# Substitutions in a minibinder designed against toxin HipA

## The site

This site on toxin HipA from Burkholderiales posed a mixed chemical problem. Its strands offered backbone groups for hydrogen bonding, while its helices set nonpolar side chains among polar and charged ones. A binder had to cover the greasy surface without leaving the polar groups unsatisfied.

Target sequence: MKQILSVPDQVGPLLQAARKSAGLSQTALAERLGISQSRLSAMELNPASISLAQLLALCGALNLELQVLAKARTADHRAPEW

Starting 90-residue minibinder: SDYPIDLTNPNLGLIAREELEKEKETLKIFAFAFLKENGKYVVYASLIYTDKKTGEKTMENKDFSDIEFDSVEEARKFAEEFIEEVKKKF

A model of the two together, with the target as the first chain:
Amino acid sequence: MKQILSVPDQVGPLLQAARKSAGLSQTALAERLGISQSRLSAMELNPASISLAQLLALCGALNLELQVLAKARTADHRAPEW
Amino acid sequence: SDYPIDLTNPNLGLIAREELEKEKETLKIFAFAFLKENGKYVVYASLIYTDKKTGEKTMENKDFSDIEFDSVEEARKFAEEFIEEVKKKF
């Protein structure tokens, strides 16, 4: 199942749910990433503060796959999405 | 924002969400289901309060993983009931 990021505030809760489902505390995940626990907490609360590099590291640690997909067109015949 | 970017784990899904607004703050609620190795689903939820004046956020997390469900539909029903209880108090 894929989750489309339609609301930016969804990212923090998503990362937290992924961390908890992997059985990781914030401290344990922060150690894997080489950051402080307080930095990880801030990232989960304010995902706009996350750099692309940090997001990719989080995805690697949390078994998340980052996909970029073209949106379906509103006229919706199967037109090329590129 | 409405970007076509996707974060996925085949065993983790967003199953319910809600947004509420008062004069001084907003509340966003997100609920996820996770499919455990034993074939059962568990629920995690987050409540994000945003102060409209300052933009400051507080996140309250709910770990319901001690309750196991046989299907995503049952997990979603639980999450929606939780959301309704939160709405009554907000």
């Amino acid at each position: 199942m894929k989750q489309i990021l339609s609301v930016p505030d969804q990212v923090g809760p998503l990362l937290q749910a992924a961390r908890k489902s992997a059985g990781l505390s914030q401290t344990a995940l922060a150690e894997r990433l080489g950051i402080s626990q307080s930095r990880l907490s801030a990232m989960e609360l304010n995902p706009a503060s996350i750099s692309l590099a940090q997001l990719l590291a989080l995805c690697g640690a949390l078994n998340l796959e980052l996909q970029v997909l073209a949106k379906a067109r509103t006229a919706d015949h199967r037109a090329p999405e590129w | 924002s409405d970007y076509p970017i996707d974060l996925t784990n085949p065993n983790l899904g967003l199953i319910a969400r809600e947004e509420l607004e008062k004069e001084k703050e907003t509340l966003k609620i997100f609920a996820f289901a996770f499919l455990k190795e034993n074939g059962k689903y568990v629920v995690y939820a987050s409540l994000i309060y945003t102060d409209k004046k300052t933009g400051e956020k507080t996140m309250e997390n709910k770990d319901f993983s001690d309750i196991e469900f046989d299907s995503v539909e049952e997990a979603r029903k639980f999450a929606e009931e939780f959301i309704e209880e939160v709405k009554k108090k907000f």

All structures were modelled, and every effect on binding is a prediction drawn from them, not a measurement.

Initially, the binder's first strand paired with the target backbone, while its third, fourth and fifth strands lay against the helix carrying target Pro13, Gln16 and Ala17. Each mutant carried substitutions in the binder and was compared with the template, the best design up to that point.

## The first strand and neighbouring sheet

The first mutant combined Asp2→Glu with Pro4→Ile, and predicted affinity increased greatly. Asp2 had only grazed target Lys71, whereas Glu2 formed a backbone hydrogen bond with it. Ile4 kept proline's backbone bond to target Leu69. Isoleucine suits a β-strand and restores the amide hydrogen that proline lacks, which may have improved pairing, although neither substitution was tested alone. This mutant became the template.

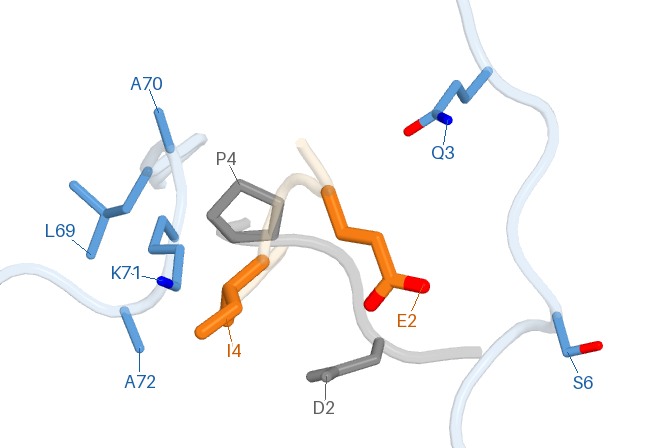
Pro4→Ile and Asp2→Glu near target Leu69, Ala70 and Lys71, with old side chains gray, new ones orange and target residues blue. These views use one predicted model apiece and draw its polar contacts as dashes; the text counts only contacts that most of the models share.

With Leu7→Val and Ala33→Asp, the modelled interaction became much weaker. Leu7 had nestled against target Leu14, Leu55 and Leu66, but the binder now sat differently, with Val7 against target Val68. Asp33 lost alanine's contact with target Trp82. Either the shorter hydrophobe or the new charge could have been responsible.

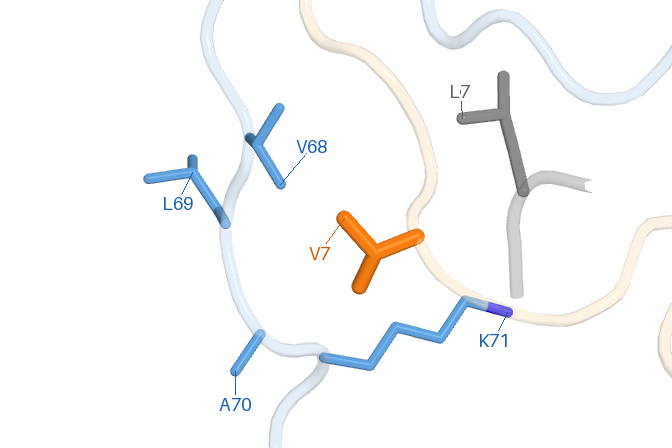
Leu7→Val near target Val68 and Leu69, with the template superposed on the mutant's pose.

Leu7→Asp together with Leu14→Phe was computed to be highly unfavorable. No reliable binding arrangement emerged. A carboxylate would be costly to bury among the target's leucines, although the bulkier ring at binder position 14, previously just brushing target Gln10 and Trp82, may also have mattered.

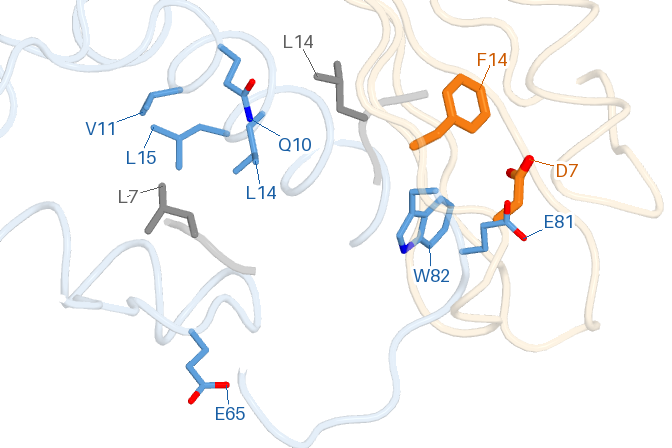
Leu7→Asp and Leu14→Phe superposed on the template's pose, near target Gln10, Leu14, Leu15 and Trp82.

The mutant carrying Glu2→Met and Phe30→Met came out far behind in the prediction. Its position on the target was uncertain. Glu2 had paired with the backbone of target Lys71, and Phe30 had rested on target Asp9, Gln10 and Pro13. Flexible methionine may have been a poor replacement for that flat ring, but the two effects could not be separated.

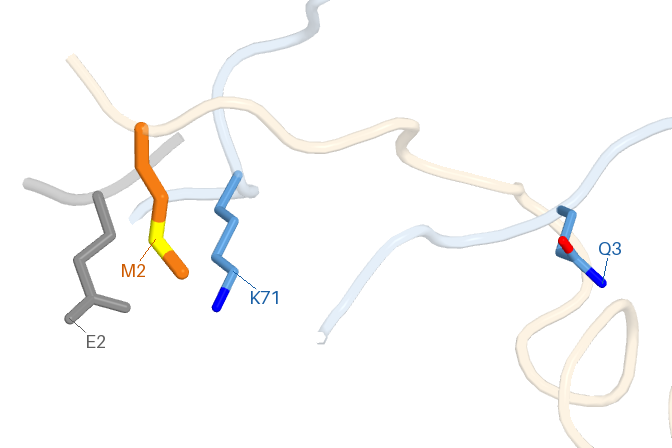
Glu2→Met with target Gln3 and Lys71.

## Contacts around target Trp82, Pro13 and Gln67

Gly13→Ser paired with Ala33→Pro ranked far worse. The model could not place this binder with confidence. Gly13 had skimmed target Trp82, and Ala33 had lain against it. Proline in a strand removes a backbone hydrogen-bond donor, so a disturbed binder sheet was one plausible cause.

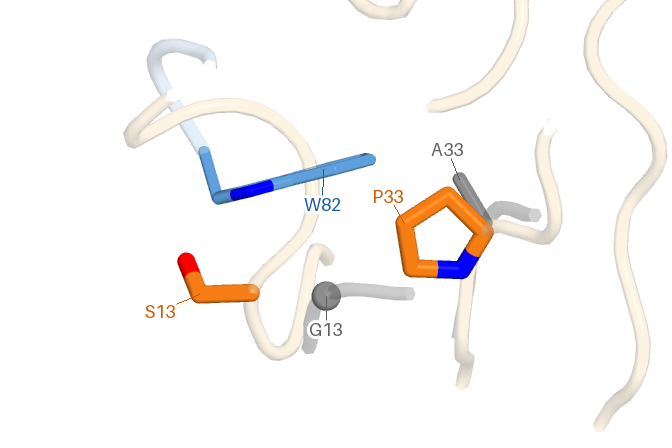
Gly13→Ser and Ala33→Pro superposed on the template's pose, beside target Trp82.

Predicted affinity decreased sharply with Phe30→Ile and Met59→Trp. Again, no dependable pose was found. Both original side chains had covered target Pro13, and Met59 had also reached target Leu45. Exchanging a ring for a branched chain, and a slender chain for an indole, may have spoiled their joint fit.

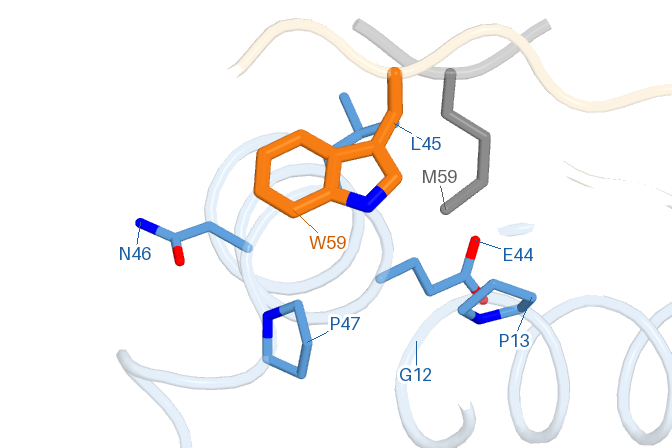
Met59→Trp near target Pro13, Glu44 and Leu45.

Asp6→Tyr left the predicted interaction essentially unchanged. The backbone hydrogen bond to target Gln67 persisted, and the ring added packing against target Gln67 and Leu69. This position seemed to contribute mainly through its backbone, and Asp6 was retained.

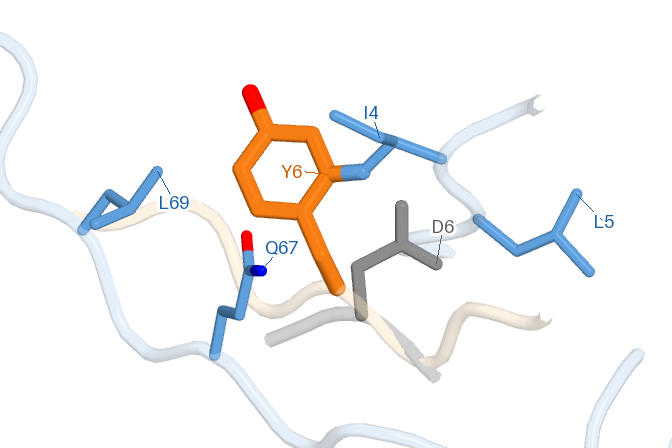
Asp6→Tyr beside target Gln67 and Leu69.

Combining Leu14→Met with Phe34→Leu made the modelled interaction much weaker. Met14 still grazed target Gln10 and Trp82, and Leu34 still met target Ser21. Elsewhere, binder Asn61 gained a hydrogen bond to target Gln16, but binder Tyr44 left target Ser21 and binder Asp63 lost its salt bridge to target Lys20. The effect may therefore have been indirect.

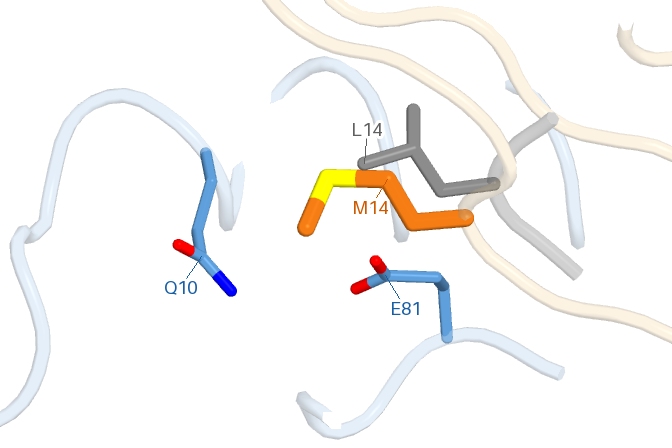
Leu14→Met with target Gln10 and Glu81.

For Val72→Ile, in the binder's helix, the computed ranking hardly moved. Valine's contact with target Trp82 lapsed, while binder Thr8 picked up packing on target Gln67. The lost contact appeared dispensable, and the template stayed as it was.

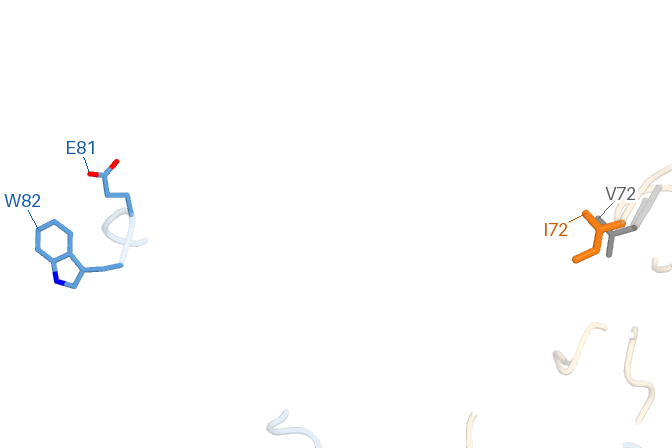
Val72→Ile near target Glu81 and Trp82.

## The fifth and second strands

Met59→Leu was computed to be unfavorable. Methionine had pressed against target Pro13 and Leu45, whereas leucine only brushed target Gln16 and Leu45. Along the same binder strand, Asn61 lost contact with target Gln16, and Asp63 lost its salt bridge to target Lys20. The reach and pliability of an unbranched chain probably helped to seat this strand.

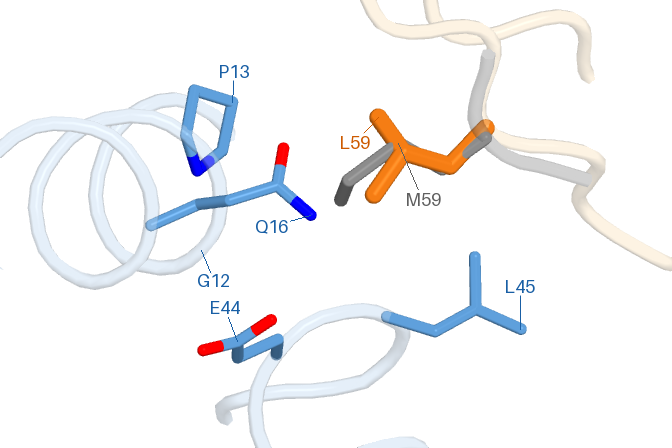
Met59→Leu among target Pro13, Gln16, Glu44 and Leu45.

At the adjacent position, Thr58→Glu was neutral in the prediction. Both side chains made only glancing contact with target Leu45, consistent with neighbouring strand residues pointing in opposite directions. The substitution was not kept.

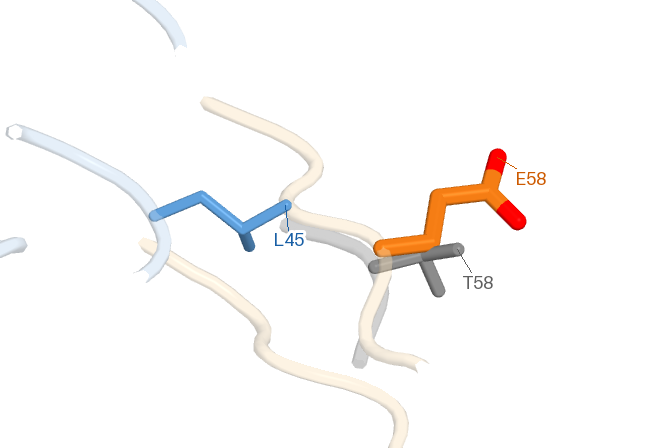
Thr58→Glu beside target Leu45.

With Arg17→Glu, in the second strand, predicted affinity increased. Arginine had scarcely reached target Gln10, and glutamate made no persistent target contact, so local contacts did not explain the result. Farther away, binder Tyr3 gained backbone hydrogen bonds to target Ile4 and Ser6 and packed against target Leu5. The charge reversal may have favored this pairing indirectly. The mutant became the new template.

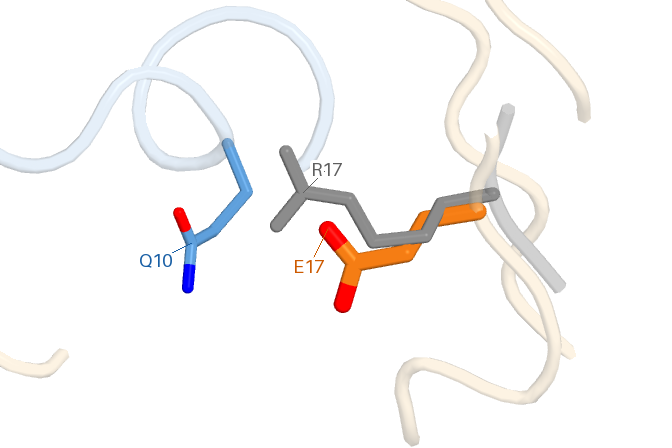
Arg17→Glu with target Gln10.

## The leucine cluster and the Trp82 side

Leu7→Val with Ala33→Arg came out far behind in the prediction. In this template, Leu7 had touched target Leu14, Leu15, Leu55, Leu64 and Leu66. The binder shifted, leaving Val7 against target Val68 and Arg33 without alanine's contact to target Trp82. The similar shift with either charge at position 33 suggested that valine underfilled the cluster, although any charged replacement for Ala33 might also have been disruptive.

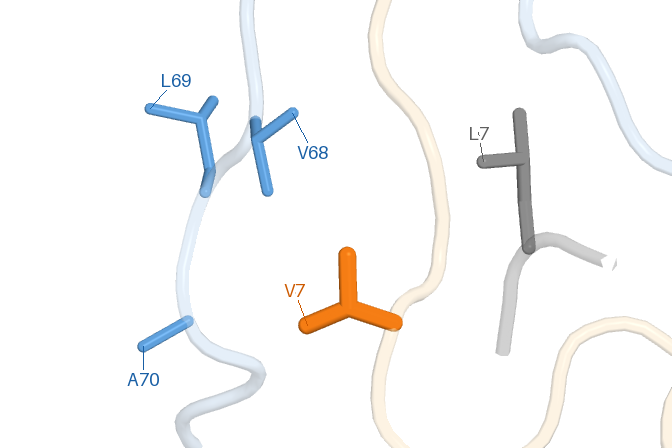
Leu7→Val near target Val68, Leu69 and Ala70, with the template superposed on the mutant's pose.

Asp6→Tyr accompanied by Gly13→Ala ranked worse. Tyr6 again met target Gln67 and Leu69, while Ala13 lost glycine's faint contact with target Trp82. Binder Glu2 lost its salt bridge to target Lys71, and binder Tyr3 its backbone bond to target Ile4. Because tyrosine alone had been neutral, alanine was the likelier cause, though that test had used an earlier template.

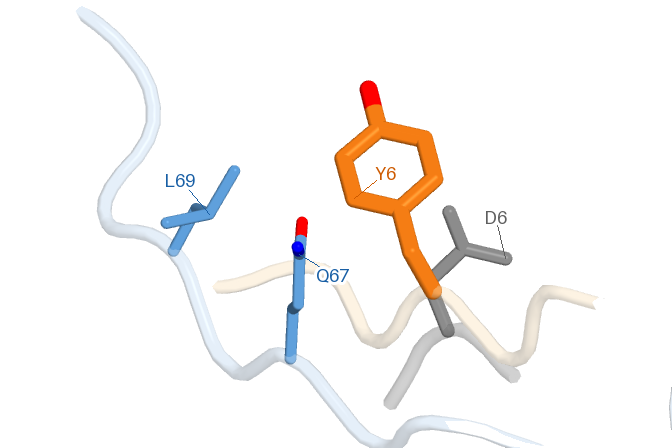
Asp6→Tyr with target Gln67 and Leu69.

Gly13→Pro alone weakened the modelled interaction. Proline made no steady target contact where glycine had skimmed Trp82. Binder Tyr3 lost target Leu5, binder Leu7 lost target Leu15, and binder Asn9 moved its hydrogen bond from the backbone of target Asn63 to that of Leu62. Together with the serine and alanine mutants, this suggested a need for glycine's small size or conformational freedom.

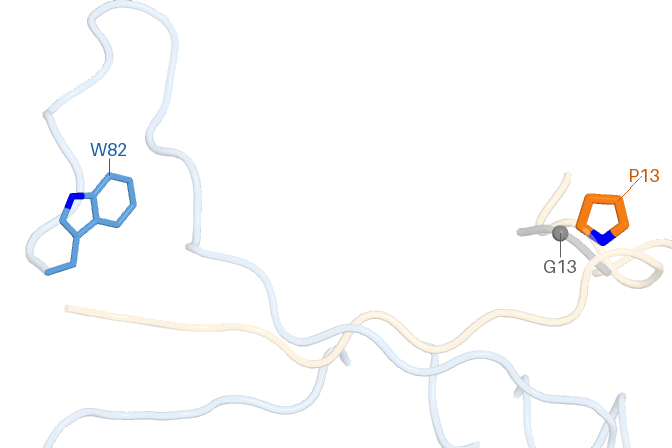
Gly13→Pro near target Trp82.

## The target Lys71 and Gln16 surfaces

Glu2→Gln combined with Ala33→Gln caused a large decrease in predicted affinity. No trustworthy pose was obtained. Glutamine could not reproduce the salt bridge from Glu2 to target Lys71, and it placed a longer, polar chain where Ala33 had met target Trp82. Either change could have contributed.

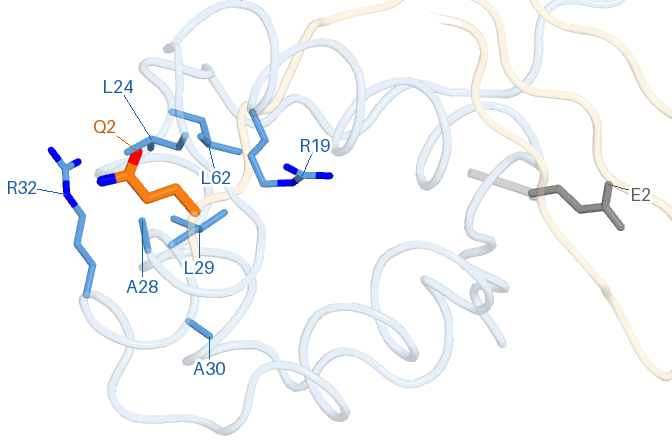
Glu2→Gln superposed on the template's pose, with target Arg19, Leu24, Arg32 and Leu62 among the residues drawn.

Asn61→Glu ranked about level with the template in the prediction. Asparagine had simply rested on target Gln16, whereas glutamate hydrogen-bonded to it and formed salt bridges with target Arg19 and Lys20. However, it also approached the like-charged target Glu44, and binder Asp63 lost packing against target Lys20. These effects may have cancelled, and Asn61 was retained.

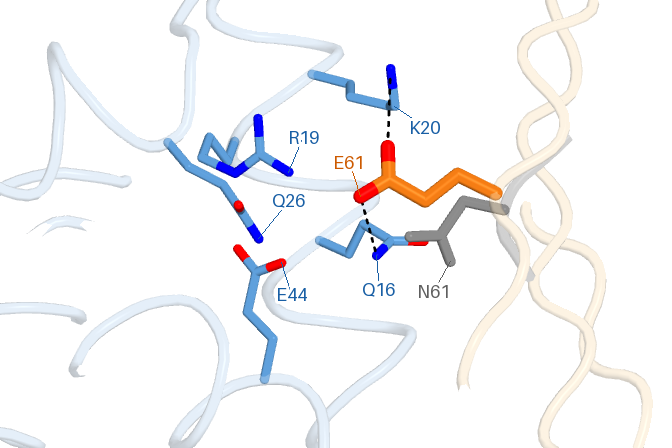
Asn61→Glu among target Gln16, Arg19, Lys20 and Glu44.

## The complex and the target's preferences

The best design overall carried Asp2→Glu, Pro4→Ile and Arg17→Glu. It ranked far better than the starting binder, and its interface was predicted with confidence.

Final sequence: SEYIIDLTNPNLGLIAEEELEKEKETLKIFAFAFLKENGKYVVYASLIYTDKKTGEKTMENKDFSDIEFDSVEEARKFAEEFIEEVKKKF

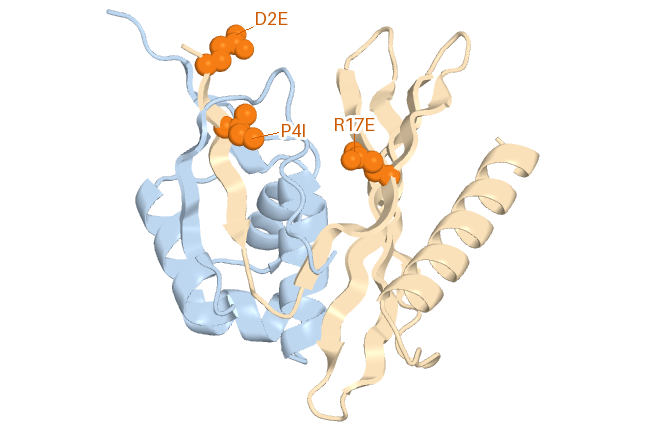
The final complex, with the target pale blue, the binder pale orange and side chains that differ from the start as orange spheres.

The predictions favored a first binder strand paired with the target backbone at Ile4 and Ser6 and along Glu65, Gln67, Leu69 and Lys71. Within the binder, this meant an acidic Glu2 beside target Lys71, a strand-compatible Ile4, and Leu7 reaching into the target's leucine cluster. They also favored aromatic Phe30 and Phe34 on the target helix, flexible Met59 over target Pro13 and Leu45, and small Gly13 and Ala33 near target Trp82. Binder Glu17 helped without steady contact, while binder Asp63 paired with target Lys20.

The computed results argued against shortening or charging binder position 7, placing larger polar residues or proline at 33, replacing Gly13, or branching position 59. Of these, only Gly13→Pro and Met59→Leu were tested alone, so the other preferences rested on double mutants. Extra contacts at binder positions 6 and 61 brought no predicted benefit.